Redesigning a nanobody against a HicA family toxin

The target was a type II toxin-antitoxin system HicA family toxin from unclassified Candidatus Micrarchaeota.

Target sequence: MGDKLPQISGRELIRVLGKIGIVPVAQRGSHVKLRGYYKEQLRYTTIPVHSNEDLPCGVIKAVLGDLGISRDEFFKLLE

Starting nanobody, numbered sequentially along the chain: QVQLQESGGGLVQPGGSLRLSCAASGTTVSDNFMGWYRQAPGKERELVASIMGSDFTIYAESVEGRFTISRDNVKNTLYLQMNSLKPEDTAMYYCRDQTRDSWGQGTQVTVSS

Here is the predicted structure of the unmutated complex.
């Protein structure tokens, strides 16, 4: 439970982050750069988008780390 | 000098439809990531819909299936087709160039019987 992240695609992760104002701002190839404020700090991250393929767990962890989003906070965004 | 001008708002009955337009200058709608946002009285501004590329759109859950974002690259204009409108959709609607972080002035949508 505590160590597992859900199986989601890049498109799904982008949609979830849009709920808190972290939105797409640029793209290079399959990689989409996102930007927004979280906890009063300007944050950036990059998400690969390959149709509906699920993201590797390591990519999800890196995205959350870039944004300063904890695992608990992330599960709340998914609800 | 990005300039975004929204239009198409108004008063409509529940169940009705409106199409919002956002005429852009100083930026190219097809090259940038564009979105529609709304702010109801006493609430924070929220993303309604965003478009990137020809086939990737993002919608808030509250509007999915009812609203459609689109663009006309020749006219350099972003659109929001709003169907099956509900009183909860009442808000000031804003066009945003997300790439350049530029906002329009907004157009009011009021859904009331």
């Amino acid at each position: 439970m505590g160590d597992k992240l859900p199986q989601i695609s890049g498109r799904e992760l982008i949609r979830v982050l849009g709920k808190i104002g972290i939105v797409p701002v640029a793209q290079r190839g399959s990689h989409v750069k996102l930007r927004g404020y979280y906890k009063e700090q300007l944050r950036y991250t990059t998400i690969p988008v390959h149709s509906n393929e699920d993201l590797p767990c390591g990519v999800i962890k890196a995205v959350l780390g870039d944004l300063g989003i904890s695992r608990d906070e992330f599960f709340k965004l998914l609800e | 000098q990005v300039q975004l001008q929204e239009s198409g708002g108004g008063l409509v009955q529940p169940g009705g439809s409106l199409r919002l337009s956002c005429a852009a200058s100083g930026t190219t709608v097809s090259d940038n990531f564009m979105g529609w946002y709304r702010q109801a009285p006493g609430k924070e501004r929220e993303l309604v819909a965003s478009i990137m590329g020809s086939d990737f759109t993002i919608y808030a859950e509250s509007v999915e299936g009812r609203f459609t974002i689109s663009r006309d690259n020749v006219k350099n204009t972003l659109y929001l087709q709003m169907n099956s409108l509900k009183p909860e959709d009442t808000a000031m609607y804003y066009c945003r160039d997300q790439t350049r972080d530029s906002w329009g002035q907004g157009t009011q949508v009021t859904v009331s019987s």

All structures and effects on binding described here were computed rather than measured.

The first step changed the nanobody from F to Y at position 56 and D to F at position 101. F56, in CDR2, had rested against target residues R11 and I14, while D101, in CDR3, had grazed target R35. The pair was predicted to be severely damaging, and the starting design remained the parent sequence. The variant could not be placed reliably on the target, so no contacts were available to explain the loss.

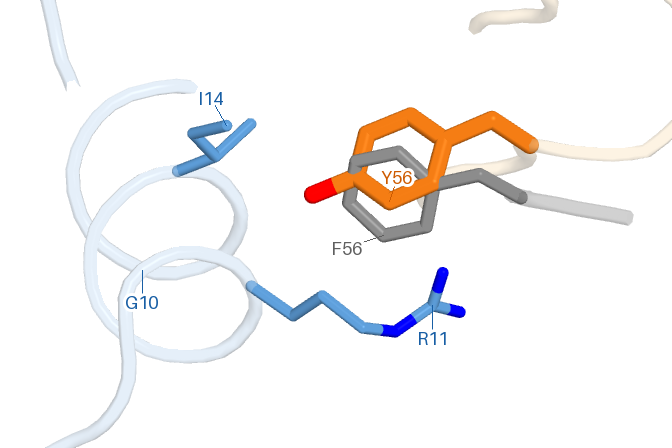
F to Y at position 56 near target R11 and I14, with the old side chain gray, the new one orange and target residues blue. The close-ups each come from a single predicted structure, whose polar contacts are dashed; the text counts only contacts that most of the models share.

Next came F to W at position 33 and I to Y at position 58. F33, in CDR1, had lain along target strand residues P24 to Q27, and I58 against target helix residues I14 and R15. These substitutions were predicted to weaken binding and were dropped. No dependable complex emerged; the larger side chains may have fitted poorly at either site.

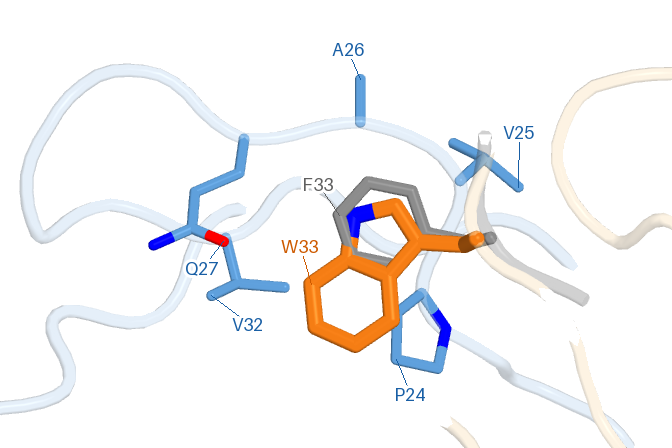
F to W at position 33, with target P24 to Q27 and V32.

The third step paired F to I at position 56 with Q to V at position 98. F56 had contacted target R11 and I14, while Q98 had leaned on target V23 and hydrogen-bonded to the backbone of P24. Predicted binding weakened sharply, and neither was kept. The binding geometry was uncertain, although valine has no side-chain group that could supply such a hydrogen bond.

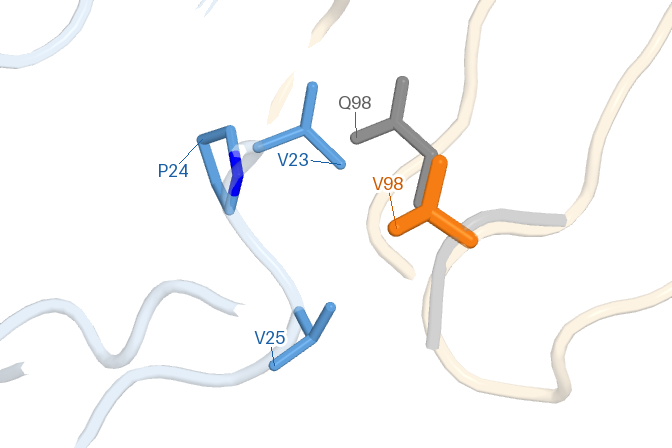
Q to V at position 98, with target V23, P24 and V25.

Three substitutions followed: T to E at position 57, I to T at position 58 and D to T at position 101. T57 had lacked a steady partner, I58 had covered target I14 and R15, and D101 had brushed target R35. The set was predicted to be damaging and was discarded. T58 only skimmed target R15, the other two positions gained nothing, and nanobody E64 lost its salt bridge to R15. A looser hold on the helix was the likely cost.

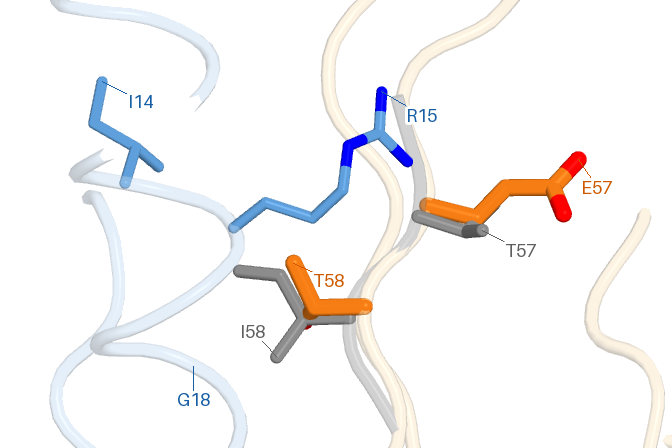
I to T at position 58 and T to E at position 57, with target I14, R15 and G18.

The fifth step introduced F to W at position 33, Y to W at position 59 and Q to W at position 98. F33 and Q98 had held the target strand around P24, while Y59 had lightly touched target R15. Binding was predicted to weaken greatly, so the parent sequence stood. Crowding along the strand was plausible, but there was no trustworthy complex to confirm it.

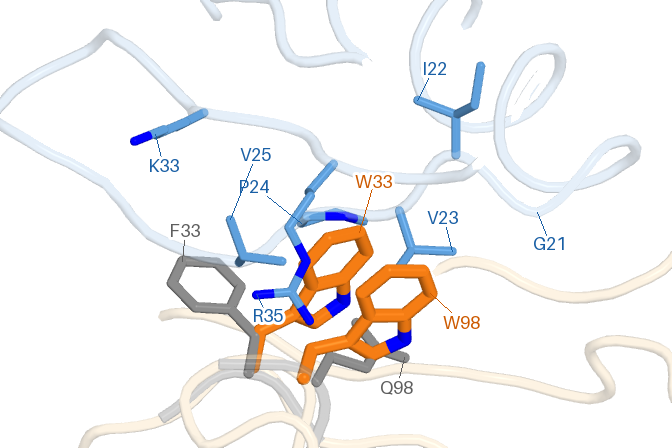
F to W at position 33 and Q to W at position 98, with target G21 to V25 and R35.

The sixth step made M to W at position 52 and S to D at position 54. M52 had sat against target P24 and V32, whereas S54 had no lasting contact. This pair was predicted to be advantageous and entered the parent sequence. W52 lay against target I14 and P24 and hydrogen-bonded to Q27, while D54 stayed unengaged. The broad indole ring probably helped by spanning helix and strand, though it was not tested alone.

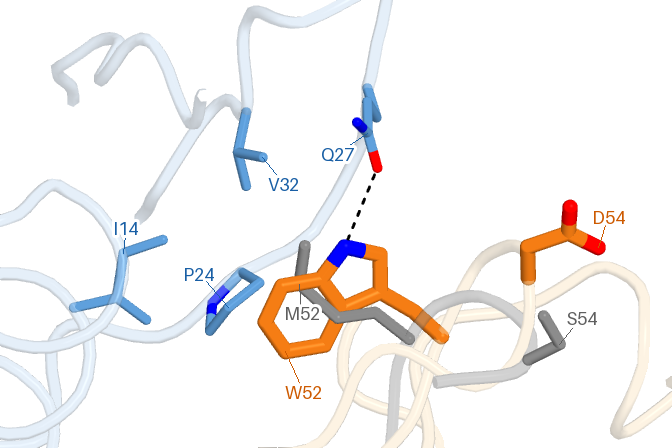
M to W at position 52 and S to D at position 54, with target I14, P24, Q27 and V32.

On that background came F to Y at position 56, I to M at position 58 and R to M at position 96. F56 now contacted target R11 and V49, I58 met target I14, and R96 just reached target V23. The combination was predicted to be highly damaging and was set aside. Without a reliable placement, the loss could not be traced to any one substitution.

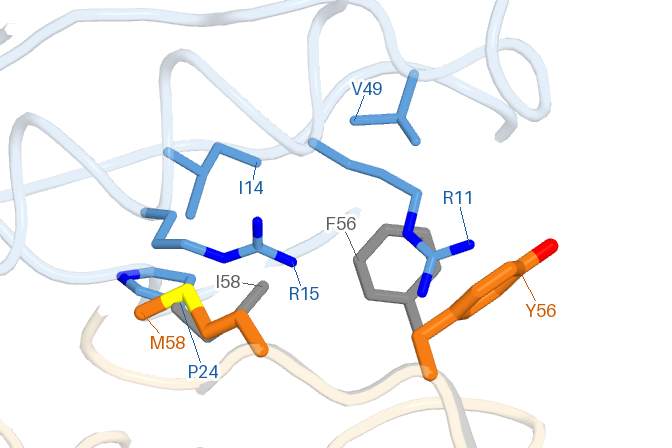
I to M at position 58 and F to Y at position 56, with target R11, I14, R15 and V49.

The eighth step combined F to E at position 56, I to Q at position 58 and Q to L at position 98. F56 and I58 had covered target R11, V49 and I14. Q98 had touched target V23 and formed hydrogen bonds with P24 and R35. A steep weakening of binding was predicted, and the variant was dropped. Its position on the target was unresolved, but polar side chains at 56 and 58 may have suited that largely nonpolar patch poorly.

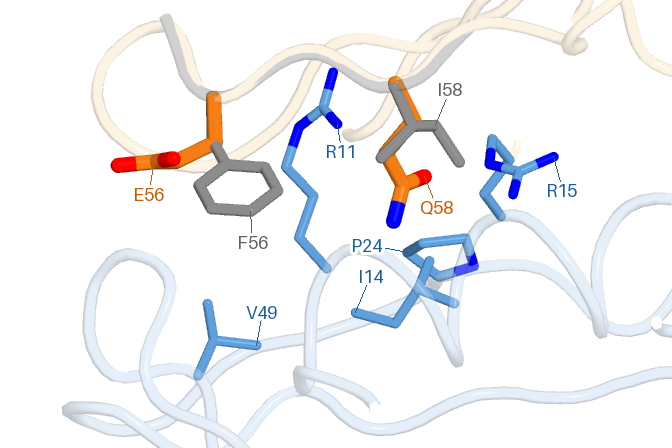
I to Q at position 58 and F to E at position 56, with target R11, I14, R15 and V49.

Then came F to Y at position 56, I to V at position 58 and R to Y at position 100. F56 had rested on target R11 and V49 and I58 on target I14, while R100 had no regular partner. The prediction was for weaker binding, leaving the parent sequence unchanged. V58 still met I14 and Y100 stayed free, but Y56 lost V49 and only grazed R11. The added hydroxyl may have unseated the ring.

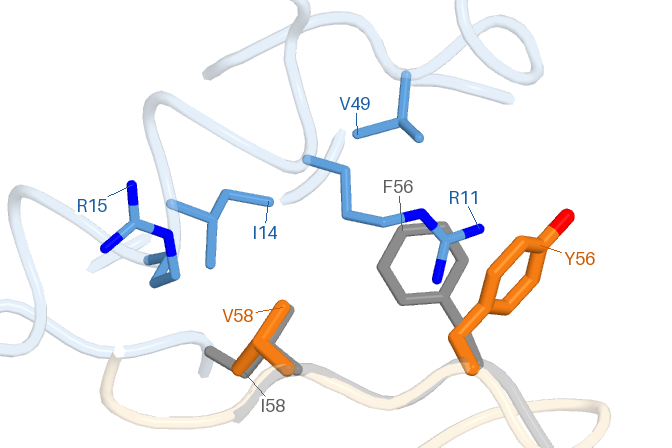
I to V at position 58 and F to Y at position 56, with target R11, I14, R15 and V49.

The tenth step altered CDR3 with Q to D at position 98 and R to S at position 100. Q98 had engaged target V23, P24 and R35; R100 had made no steady contact. Predicted to be very damaging, the pair was not retained. D98 kept the V23 and R35 contacts but lost the hydrogen bond to the P24 backbone, and S100 brushed R35. Elsewhere, nanobody W52 lost target I14 while I58 gained target R15. Aspartate, shorter than glutamine and lacking its amide donor, probably could not satisfy the strand's backbone.

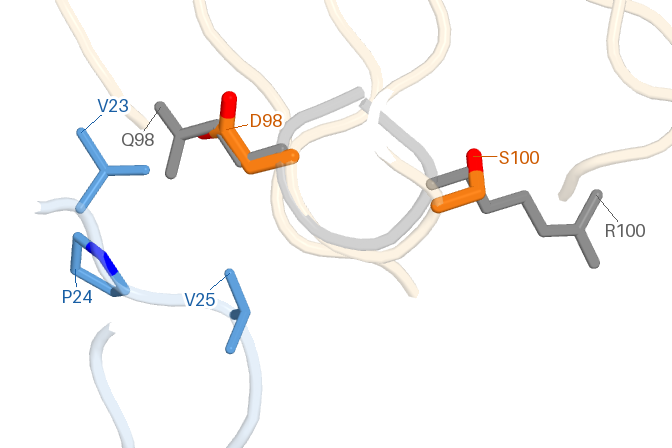
Q to D at position 98 and R to S at position 100, with target V23, P24 and V25.

The next substitutions were F to Y at position 33 and D to L at position 101. F33 had covered target P24 to Q27, and D101 had made glancing contact with target R35. They were predicted to weaken binding greatly and were dropped. No convincing complex was obtained, leaving the cause open.

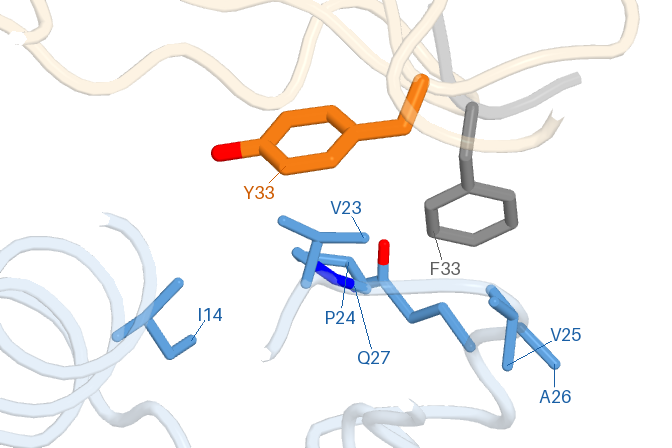
F to Y at position 33, with target I14 and V23 to Q27.

The twelfth step brought T to S at position 57, Y to V at position 59 and T to V at position 99. T57 had made a backbone hydrogen bond to target R11, and Y59 had skimmed target R15. T99 had hydrogen-bonded to the backbone of target V25 and, through its own backbone, to R35. The set was predicted to strengthen binding and was carried forward. S57 and V59 behaved like their predecessors, while V99 kept the R35 bond and now nestled against V25. Nanobody I58 also regained target R15. Nonpolar contact with V25 may have outweighed the lost hydrogen bond, though the three effects were not separated.

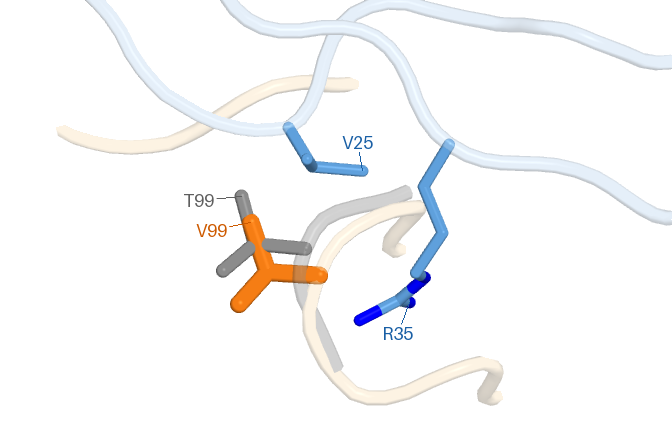
T to V at position 99, with target V25 and R35.

F to L at position 33 was then tried with F to W at position 56. The first ring had lain on target P24 to Q27, the second on target R11 and V49. The change was predicted to be severely damaging, and both phenylalanines stayed. The variant had no well-defined placement; one or both sites may depend on the shape of a phenyl ring.

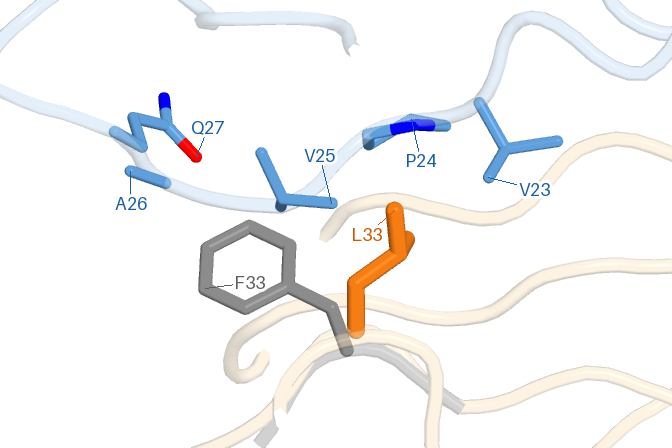
F to L at position 33, with target V23 to Q27.

The fourteenth step made S to R at position 30 and V to D at position 59. S30 had no stable contact, and V59 had only just reached target R15. Predicted binding strengthened, and both joined the parent sequence. R30 remained unengaged, but D59 formed a salt bridge and a backbone hydrogen bond with R15. Pairing a carboxylate with that positively charged arginine was the likeliest explanation, although a contribution from R30 could not be excluded.

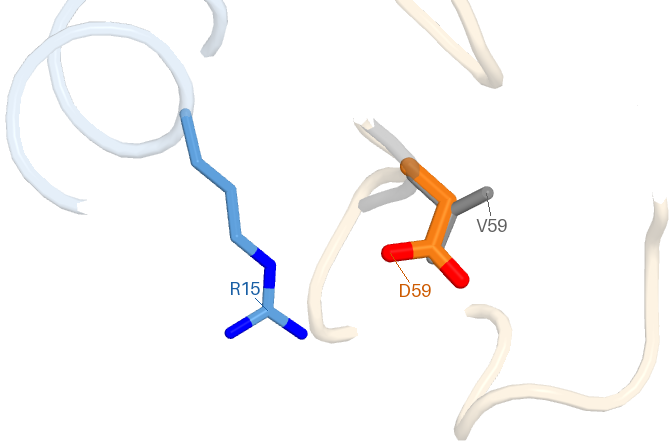
V to D at position 59, with target R15.

Next were V to L at position 99 and D to Q at position 101. V99 had pressed against target V25 and bonded through its backbone to target R35, which D101 lightly touched. This step was predicted to be strongly damaging and was discarded. L99 kept the backbone bond but lost V25, while Q101 settled against R35. Leucine's longer, differently branched side chain may not have fitted where valine did.

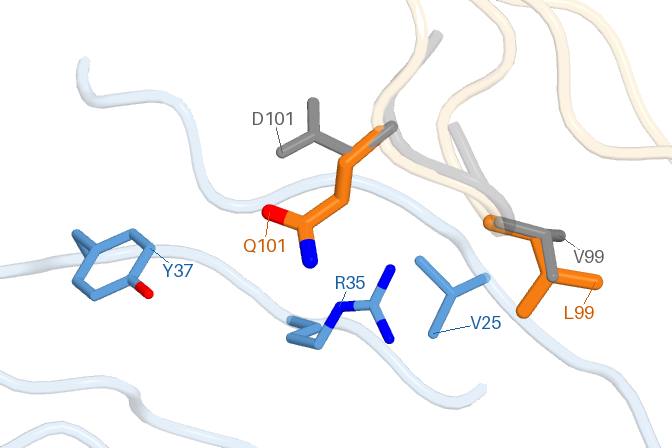
V to L at position 99 and D to Q at position 101, with target V25, R35 and Y37.

The sixteenth step restored two starting residues, through D to S at position 54 and V to T at position 99. D54 had lacked a steady partner, while V99 had contacted target V25 and R35. The reversal was predicted to weaken binding and was not kept. S54 made no lasting contact, and T99 held the R35 bond but exchanged packing against V25 for a hydrogen bond to its backbone. This again suggested a preference for nonpolar contact there.

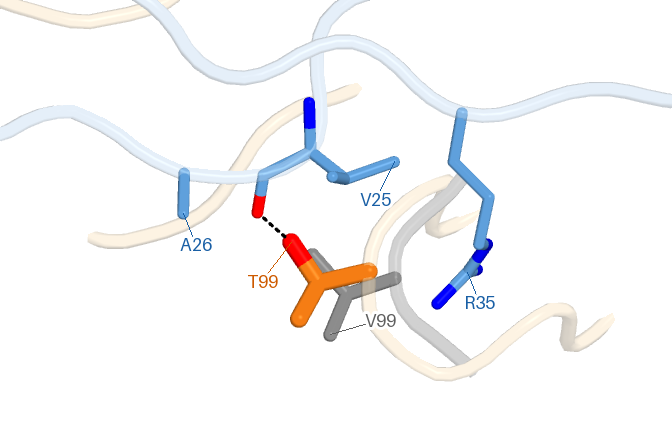
V to T at position 99, with target V25, A26 and R35.

The seventeenth step combined I to G at position 58 with D to M at position 59. I58 had lain against target I14 and R15, and D59 had held R15 by a salt bridge and a backbone hydrogen bond. Binding was predicted to weaken drastically, so the parent sequence stood. G58 had no steady contact and M59 merely brushed R15. Nanobody F56 also lost target V49, and S57 its bond to target R11. Removing both anchors probably loosened this whole stretch of CDR2.

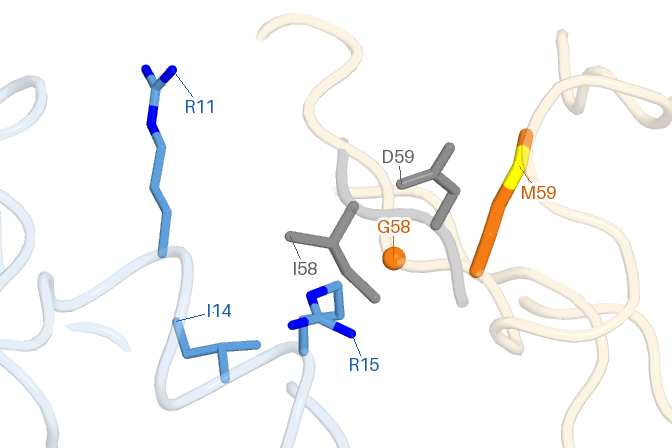
I to G at position 58 and D to M at position 59, with target R11, I14 and R15.

The best design came from the fourteenth step and was predicted to bind far more strongly than the starting nanobody, with a confidently modelled interface. It carried the new residues R30, W52, D54, S57, D59 and V99.

Final sequence: QVQLQESGGGLVQPGGSLRLSCAASGTTVRDNFMGWYRQAPGKERELVASIWGDDFSIDAESVEGRFTISRDNVKNTLYLQMNSLKPEDTAMYYCRDQVRDSWGQGTQVTVSS

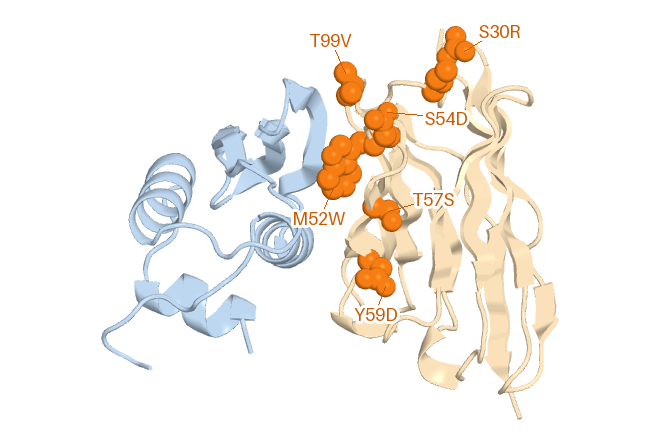
The final complex, with the target pale blue, the nanobody pale orange and side chains that differ from the start as orange spheres.

Overall, the predictions favored a binder that gripped both the target's helix and its neighboring strand. At the helix, they favored nonpolar side chains beside acidic ones: nanobody F56 against target R11 and nearby V49, I58 against I14 and R15, and D59 paired with R15. The backbone of nanobody S57 bonded to target R11, while framework L47 met target G18 and framework E61 formed a salt bridge with target K19. A large aromatic residue, W52, linked target I14 to P24.

Along the strand, the predictions favored a phenyl ring at nanobody position 33 over target P24 to Q27, glutamine at 98 to bond with the P24 backbone, and compact valine at 99 against V25. They argued against replacing F33, F56, I58 or Q98, even with similar residues, since every variant that did so fared worse, although always alongside other substitutions. They also disfavored variants that gave up the acidic side chain at 59 or put a longer or more polar one at 99.